# Reading an antibody's grip on ribosomal protein uS10, loop by loop

The target is the small ribosomal subunit protein uS10.

Target sequence: MAGQKIRIRLKAYDHEAIDASARKIVETVTRTGARVVGPVPLPTEKNVYCVIRSPHKYKDSREHFEMRTHKRLIDILDPTPKTVDALMRIDLPASVDVNIQ

Starting antibody, heavy then light variable domain, with residues numbered straight along each chain: VH: DVQLQESGPSLVKPSQTLSLTCSVTGDSITNNINSWIRKFPGNRLEYMGYVRGSGRTGYNPSLKSRISITRDTSKNQYYLDLNSVTTEDTATYYCANNPDLYWGQGTLVTVSA VL: DIVLTQSPATLSVTPGNSVSLSCRASQSIVLALHWYQQKSHESPRLLIKYATVRQSGIPSRFSGSGSGTDFTLSINSVETEDFGMYFCQQLSYNPSTFGGGTKLEIK

Predicted complex (target, then binder):
């Protein structure tokens, strides 16, 4: 029996926003009777930046800034029309990037 | 009783920007995906793009360099701007939403010198 | 882009007979196929959403079936008010796309 699947990829710099968004998706989908796999955390992407702070110190003075991109994967199995309708109504914060396949 | 109503000019000159407004009553635009769709002469329909209540947008790649869709939640309105129009942009323009799938009555926009 | 191919382009029918209109997607879509009727000088009227769910207020002679790539709109016992254009739309993948339409006309 071949089932249909919707895959949702979330990305955000704010881990609280992405986890809240993932939870909202899972709760919404579960209420419609579809099965959910996840949210599965994917490897966090880190970008580290080095900025030299003061030119006048007698030893090196460097600061590092780090930006983390958190990622989550949610699979929705055997979605119903009710499931698709509910997903389309969810409007997530702009800070959370959403990719649906 | 949800209603969507398009408004704006019916005639636009080539190279100008086509600007339309969709006014929504009976529901908040924050509850739906707010879309623009056009119908060309010859009955071909093209989905142009959308805006959500948050301001999140998605555009048809064929239009992405020329299109902007924005909204004003306090007025319960959303807007289409299509830059650098040509006669090939002559069409009936509809606002529509999803997942409720209500449509406006449409407005014909002619692009002519 | 997902191409929706509607067939036939024109369908001539005597009122009272039943018809089936086809919409085929170039790749699998998940349930988010919608059927519209559009008469001259009117906006599209939603008939069937999510392939099979009849919209409130639509007569029971309209029904939708199919999944994946092959979808059908059926009209049992066509009435004179049913003549016009019929379009399918997928709204799952960006950009959303429409079929080229089927014209239902009196034979």

Every structure and every binding effect described here is a computer prediction; none has been measured in a laboratory.

## Heavy CDR1 and CDR2, along the target's L92 to V96

Q: The starting antibody is the first working design. In its heavy chain, N31 in CDR1 only grazes the target's R89, while R56 in CDR2 uses its side chain to hydrogen-bond to the target's backbone at L92, P93 and V96. The first mutant is heavy N31Y/R56L. State how this double substitution alters the predicted interaction between the binder and the target.

A: The interaction is predicted to be strongly diminished, so the working design stays as it is. The model settles on no reliable placement for either Y31 or L56, so there are no new contacts to read. A likely contributor is the loss of R56, since leucine's nonpolar side chain cannot hydrogen-bond to the backbone. The two changes arrive together, though, and their shares cannot be separated.

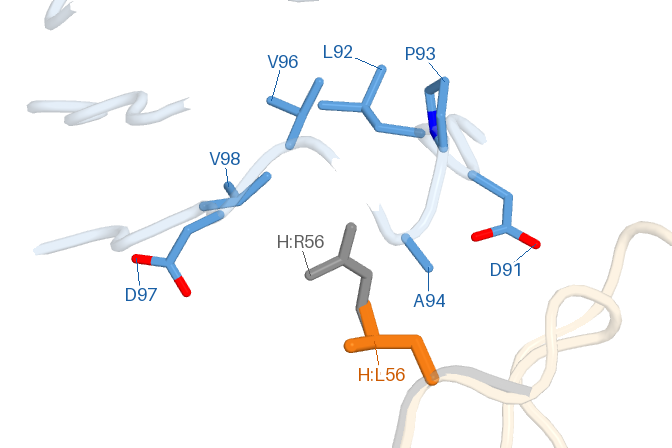
Heavy R56L modelled onto the earlier design's pose, near target residues L92, P93, A94 and V96, with the old side chain in gray, the new one in orange and the target in blue. Here and below, any dashes link polar atoms that lie close in one sampled model; a bond that most other predictions lack is treated as absent in the text.

## Light CDR2 and CDR1, beside the target's T80 to D85

Q: Light Y50, in CDR2, packs against the target's P81, V84 and D85 and also hydrogen-bonds to D85. The next mutant exchanges one aromatic residue for a larger one. Evaluate light Y50W: better binder, worse binder, or equivalent?

A: Worse binder, by prediction, and Y50 is retained. W50 keeps all the old contacts, including the hydrogen bond to D85, and adds packing on the target's M88. Elsewhere, heavy R56 loses its hydrogen bond to the backbone of P93. The local contacts alone do not explain the decline; perhaps the bulkier side chain slightly disturbs how the rest of the antibody sits.

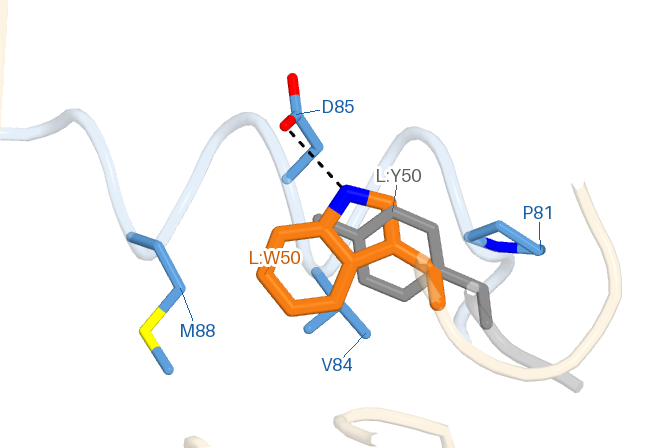
Light Y50W beside target residues P81, V84, D85 and M88.

Q: Light L31, in CDR1, packs on the target's T80 and P81. The substitution here is L31D, which puts an acidic side chain in place of a nonpolar one. Could L31D cost the binder some of its predicted grip on the target?

A: Yes, the grip is expected to loosen, and by a wide margin. L31 remains in the working design. D31 has no dependable modelled position, so its contacts cannot be described. The probable reason is polarity: a charged side chain is a poor partner for the nonpolar surface of P81.

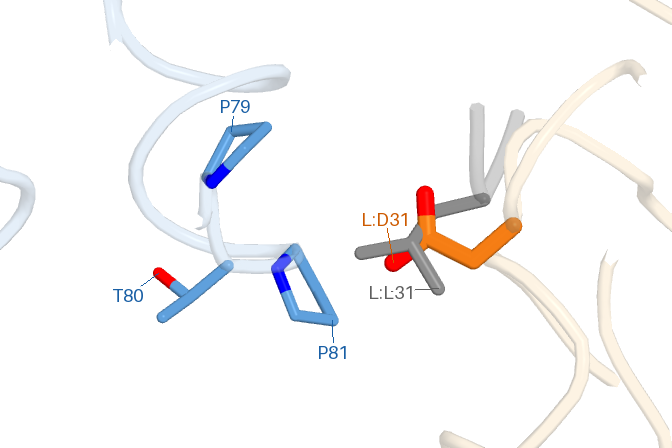
Light L31D modelled onto the earlier design's pose, near target residues P79, T80 and P81.

## Heavy CDR loops, around the target's M88 to D91

Q: Heavy N31 returns, this time with a change in CDR3. N31 merely skims the target's R89, and P99 packs on D85, M88 and R89. The mutant is heavy N31E/P99Q. Say what it does to the predicted interaction with the target.

A: Nothing notable; the interaction is predicted to hold at about the same strength, and neither substitution is carried forward. E31 finds no steady partner on the target, and Q99 touches D85, M88 and R89 only lightly. Heavy R52 gains a salt bridge with the target's D91, while heavy S54 loses its backbone hydrogen bond to that same residue. These gains and losses may roughly cancel.

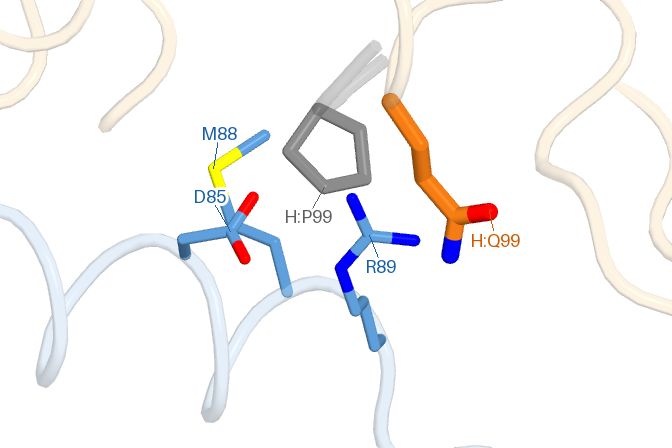
Heavy P99Q beside target residues D85, M88 and R89.

Q: Heavy R52, in CDR2, hydrogen-bonds through its side chain to the target's backbone at M88 and I90, and packs on D91. The mutant R52N has a shorter, uncharged side chain. How would you characterise the impact of R52N on the predicted bound state?

A: The bound state is predicted to be heavily destabilised, and R52 stays. With N52 the model cannot commit to an arrangement at the interface. Asparagine can still form hydrogen bonds, so the likelier problem is that it lacks arginine's length and its positive charge, which suits a site beside the acidic D91.

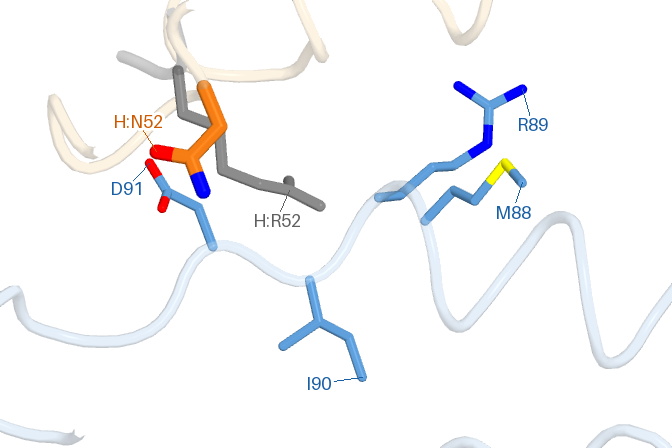
Heavy R52N modelled onto the earlier design's pose, near target residues M88, R89, I90 and D91.

Q: The same arginine is now replaced by valine, together with a neighbour in CDR1. Heavy I33 lightly brushes the target's M88, and R52 has the contacts just described. State how heavy I33M/R52V alters the predicted interaction between the binder and the target.

A: The interaction is again predicted to be greatly diminished, and the working design does not change. Neither M33 nor V52 receives a trustworthy placement. Valine offers neither charge nor a side-chain hydrogen bond, which fits the result for R52N. The part played by I33M remains unknown, because it is not tested alone.

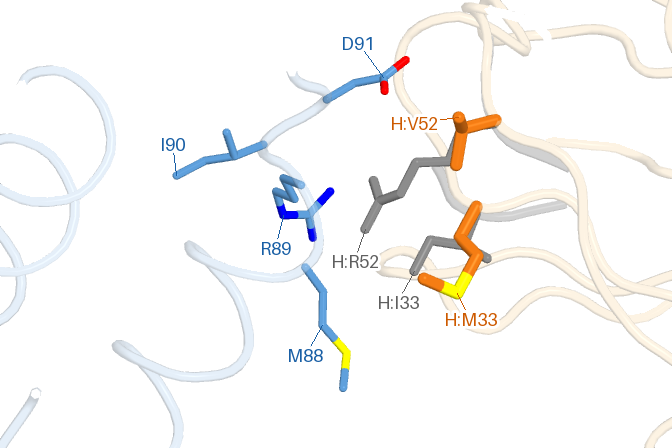
Heavy R52V and I33M modelled onto the earlier design's pose, near target residues M88, R89, I90 and D91.

## Both chains across the target's P81 to R89

Q: This mutant changes both chains: heavy P99K/light L31I. Heavy P99 packs on the target's D85, M88 and R89; light L31 packs on T80 and P81. Evaluate the pair: better binder, worse binder, or equivalent?

A: Worse binder, the model predicts, so both original residues stay. K99 makes a backbone hydrogen bond to R89 and packs on it, but no longer reaches D85 or M88. I31 keeps T80 and P81 and adds the target's M1 and V84. One plausible drawback is that lysine brings a positive charge up to the positively charged R89, though the pair alone cannot prove which change matters.

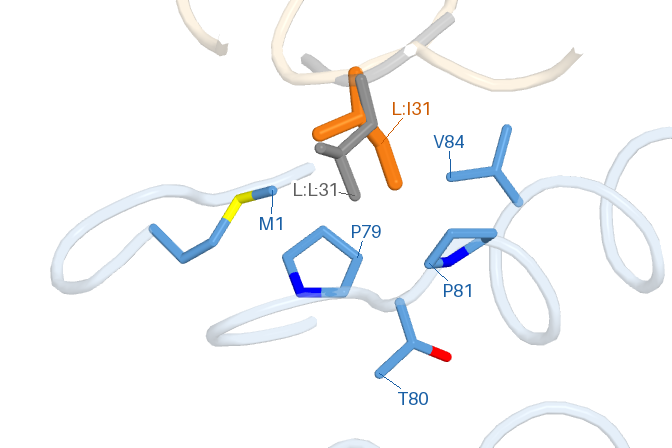
Light L31I beside target residues M1, T80, P81 and V84.

Q: Heavy N98, in CDR3, has no steady contact with the target. Light Y50 packs on P81, V84 and D85 and hydrogen-bonds to D85. Could heavy N98G/light Y50R cost the binder some of its predicted grip on the target?

A: Yes, the grip is predicted to loosen severely, and the working design is kept. No believable position emerges for G98 or R50. Arginine might seem a natural match for the acidic D85, but it lacks the aromatic ring that tyrosine lays against P81 and V84, which may be the greater loss. N98G changes at the same time, so its share is unresolved.

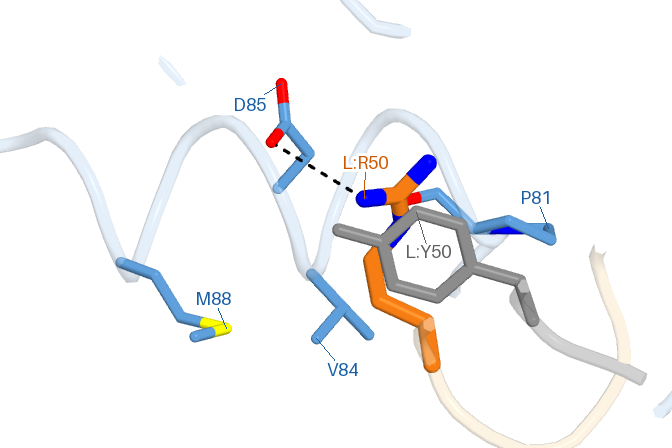
Light Y50R beside target residues P81, V84, D85 and M88.

Q: Light L31I now appears on its own. As before, L31 packs on the target's T80 and P81, and isoleucine is a nonpolar residue of the same size. Say what L31I does to the predicted interaction with the target.

A: Nothing notable; the interaction is expected to hold, and L31 is retained. I31 packs on T80 and P81 and also reaches V84. Similar size and polarity probably account for the similar result. This also casts light on the earlier pair: since L31I is nearly neutral alone, P99K looks like the more probable source of that decline.

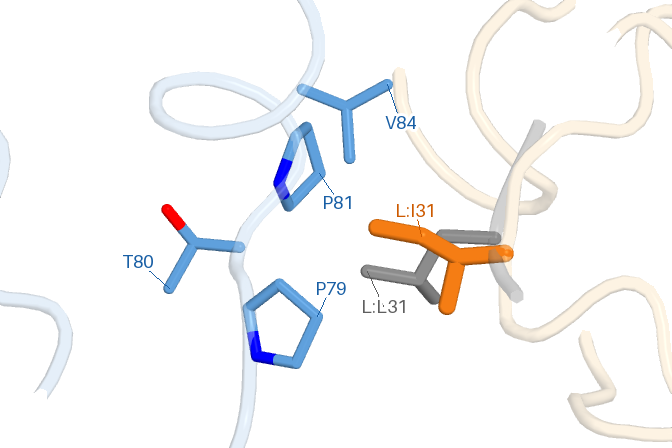
Light L31I beside target residues P79, T80, P81 and V84.

## Light CDR3, facing the target's M88 to I100

Q: Light P95, in CDR3, makes no steady contact with the target. The substitution is P95L. How would you characterise its impact on the predicted bound state?

A: The bound state is predicted to be stabilised, and P95L joins the working design. L95 does not touch the target either; the gains lie elsewhere. Light Y93 hydrogen-bonds to the backbone of the target's I90, light L91 packs on M88, and heavy G53 makes a backbone hydrogen bond to D91. Replacing the rigid proline may let the loop settle differently, but the contacts do not establish this.

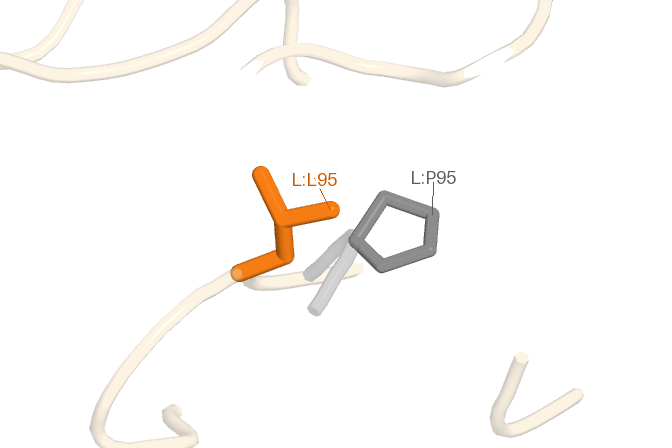
Light P95L with the old binder laid onto the new pose, where no target residue is close enough to be drawn.

Q: In the updated working design, light Y93 packs on the target's M88, I90, V98 and I100 and hydrogen-bonds to the backbone of I90 and L92. Heavy G53, in CDR2, makes its backbone hydrogen bond to D91. State how heavy G53Q/light Y93D alters the predicted interaction between the binder and the target.

A: The interaction is predicted to be diminished, and neither substitution is kept. Q53 hydrogen-bonds to the backbone of R89 instead, while D93 has no steady contact. Heavy R52 trades its packing on D91 for a salt bridge, and heavy R56 loses its hydrogen bonds to the backbone of P93 and V96. A small, charged aspartate probably cannot replace tyrosine's packing on this mostly nonpolar patch, but the effect of G53Q is not isolated.

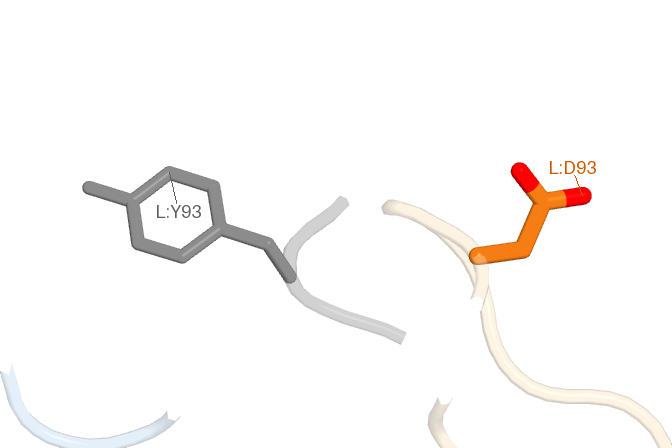
Light Y93D with the old binder laid onto the new pose, where no target residue is close enough to be drawn.

Q: Light Y93, with the same packing and hydrogen bonds, is next replaced alone by a long, positively charged residue. Evaluate light Y93R: better binder, worse binder, or equivalent?

A: Worse binder, according to the prediction, and Y93 stays. R93 hydrogen-bonds to the backbone of the target's L87 and I90 and packs on I100, but the packing on M88, I90 and V98 is gone. Heavy N31 gains a backbone hydrogen bond to R89, and light L31 gains packing on M1. Against that, heavy G53 loses its bond to D91 and light N94 its bond to the backbone of V98. The missing aromatic ring is a likely cause.

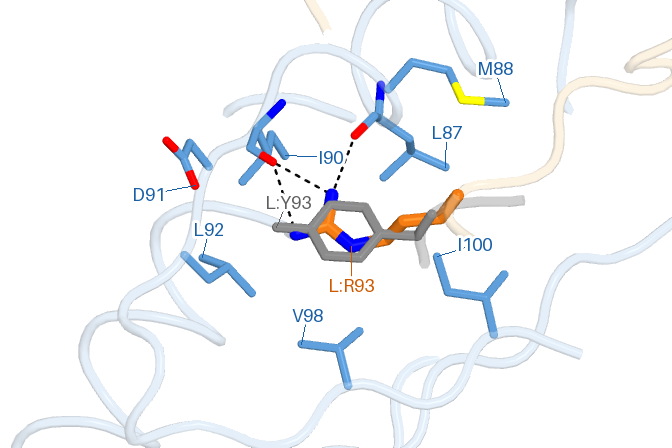
Light Y93R beside target residues L87, I90, V98 and I100.

Q: Heavy D100, in CDR3, forms a salt bridge with the target's R89, and light Y93 holds the contacts already described. Could heavy D100L/light Y93V cost the binder some of its predicted grip on the target?

A: Yes, the grip is predicted to loosen, and both original residues remain. L100 has no steady contact, and V93 packs only on I100. Heavy I33 gains packing on M88, but heavy P99 no longer packs on D85, and the hydrogen bonds from heavy G53 to D91 and from light N94 to V98 disappear. Valine is nonpolar but small and not aromatic, so it probably covers too little of the patch; the cost of losing D100 cannot be judged separately.

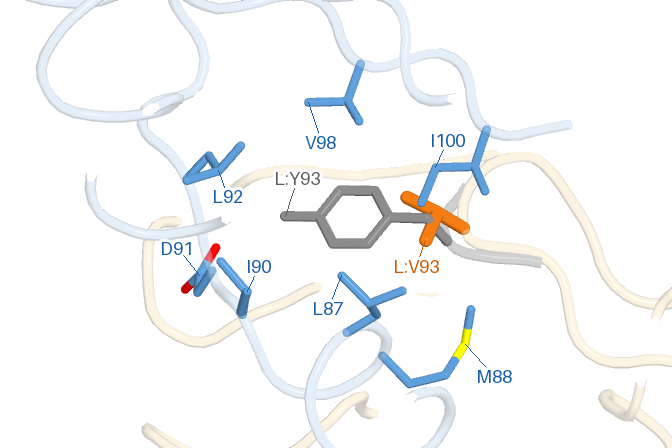
Light Y93V beside target residues M88, I90, V98 and I100.

## Heavy CDR3 and the outer CDR2 positions

Q: Heavy P99 packs on the target's D85, M88 and R89, while its neighbour L101 has no steady contact. Say what heavy P99L/L101K does to the predicted interaction with the target.

A: It is predicted to tighten the interaction, and both substitutions enter the working design. L99 packs on M88 and R89; K101 still touches nothing steadily. Heavy I33 now packs on R89 and heavy N98 hydrogen-bonds to it, although the salt bridge from heavy D100 to R89 and the packing of light L91 on M88 are lost. Leucine's nonpolar side chain probably suits M88, but the two changes share the credit.

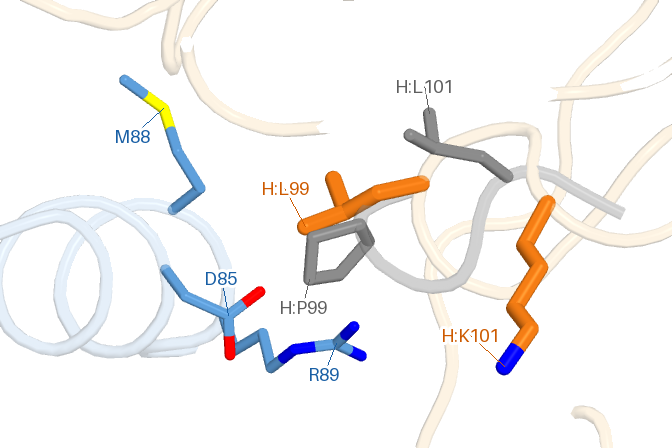
Heavy P99L and L101K beside target residues D85, M88 and R89.

Q: Heavy G58 and light A51, both in CDR2 loops, make no steady contact with the target. The mutant is heavy G58S/light A51V. How would you characterise its impact on the predicted bound state?

A: The bound state is predicted to be stabilised, and both substitutions are adopted. S58 and V51 also make no steady contact. The visible gain is that light L31 now packs on the target's P79 and V84. How either change brings this about is not clear from the contacts, and neither is tested alone.

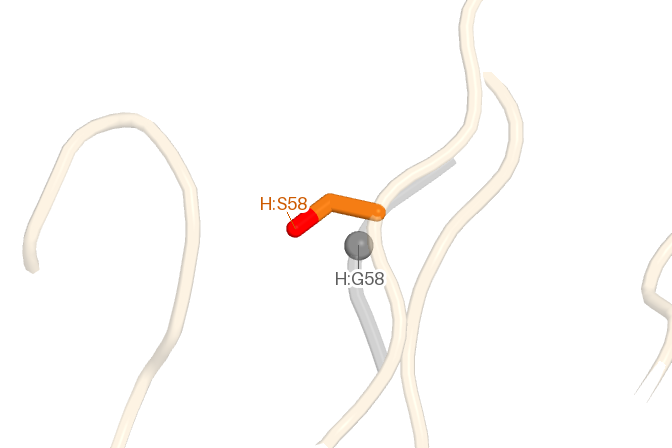
Heavy G58S, where no target residue is close enough to be drawn.

## The final design and what uS10 wants from a binder

The best design overall carries heavy G58S, P99L and L101K with light A51V and P95L, and is predicted to bind far better than the starting antibody: VH: DVQLQESGPSLVKPSQTLSLTCSVTGDSITNNINSWIRKFPGNRLEYMGYVRGSGRTSYNPSLKSRISITRDTSKNQYYLDLNSVTTEDTATYYCANNLDKYWGQGTLVTVSA VL: DIVLTQSPATLSVTPGNSVSLSCRASQSIVLALHWYQQKSHESPRLLIKYVTVRQSGIPSRFSGSGSGTDFTLSINSVETEDFGMYFCQQLSYNLSTFGGGTKLEIK

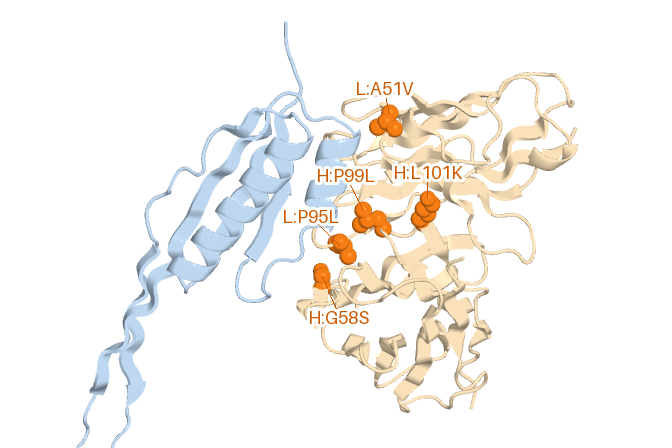
The whole final complex, with the target in pale blue, the binder in pale orange and the side chains that differ from the start as orange spheres.

The predictions favor an arginine at heavy 52, reaching the backbone of M88 and I90 beside acidic D91; asparagine fails there alone, and valine fails in a pair. Arginine at heavy 56 also looks valuable for its hydrogen bonds to the L92 to V96 backbone, though leucine is tried only alongside another change.

On the light chain, position 31 favors a nonpolar side chain against P81: leucine and isoleucine are nearly interchangeable, while aspartate is best avoided. Position 50 favors tyrosine. Tryptophan is predicted to be worse, and arginine much worse, though in a pair. Position 93 favors tyrosine too, whose ring covers M88, I90, V98 and I100; arginine is worse alone, and aspartate and valine are worse in pairs.

At heavy 99, near M88 and R89, the predictions lean towards leucine and away from lysine, with glutamine roughly neutral, but every one of these comes with a second change. Finally, residues that never touch uS10 can still matter: light P95L improves the prediction by itself, for reasons its own contacts do not show.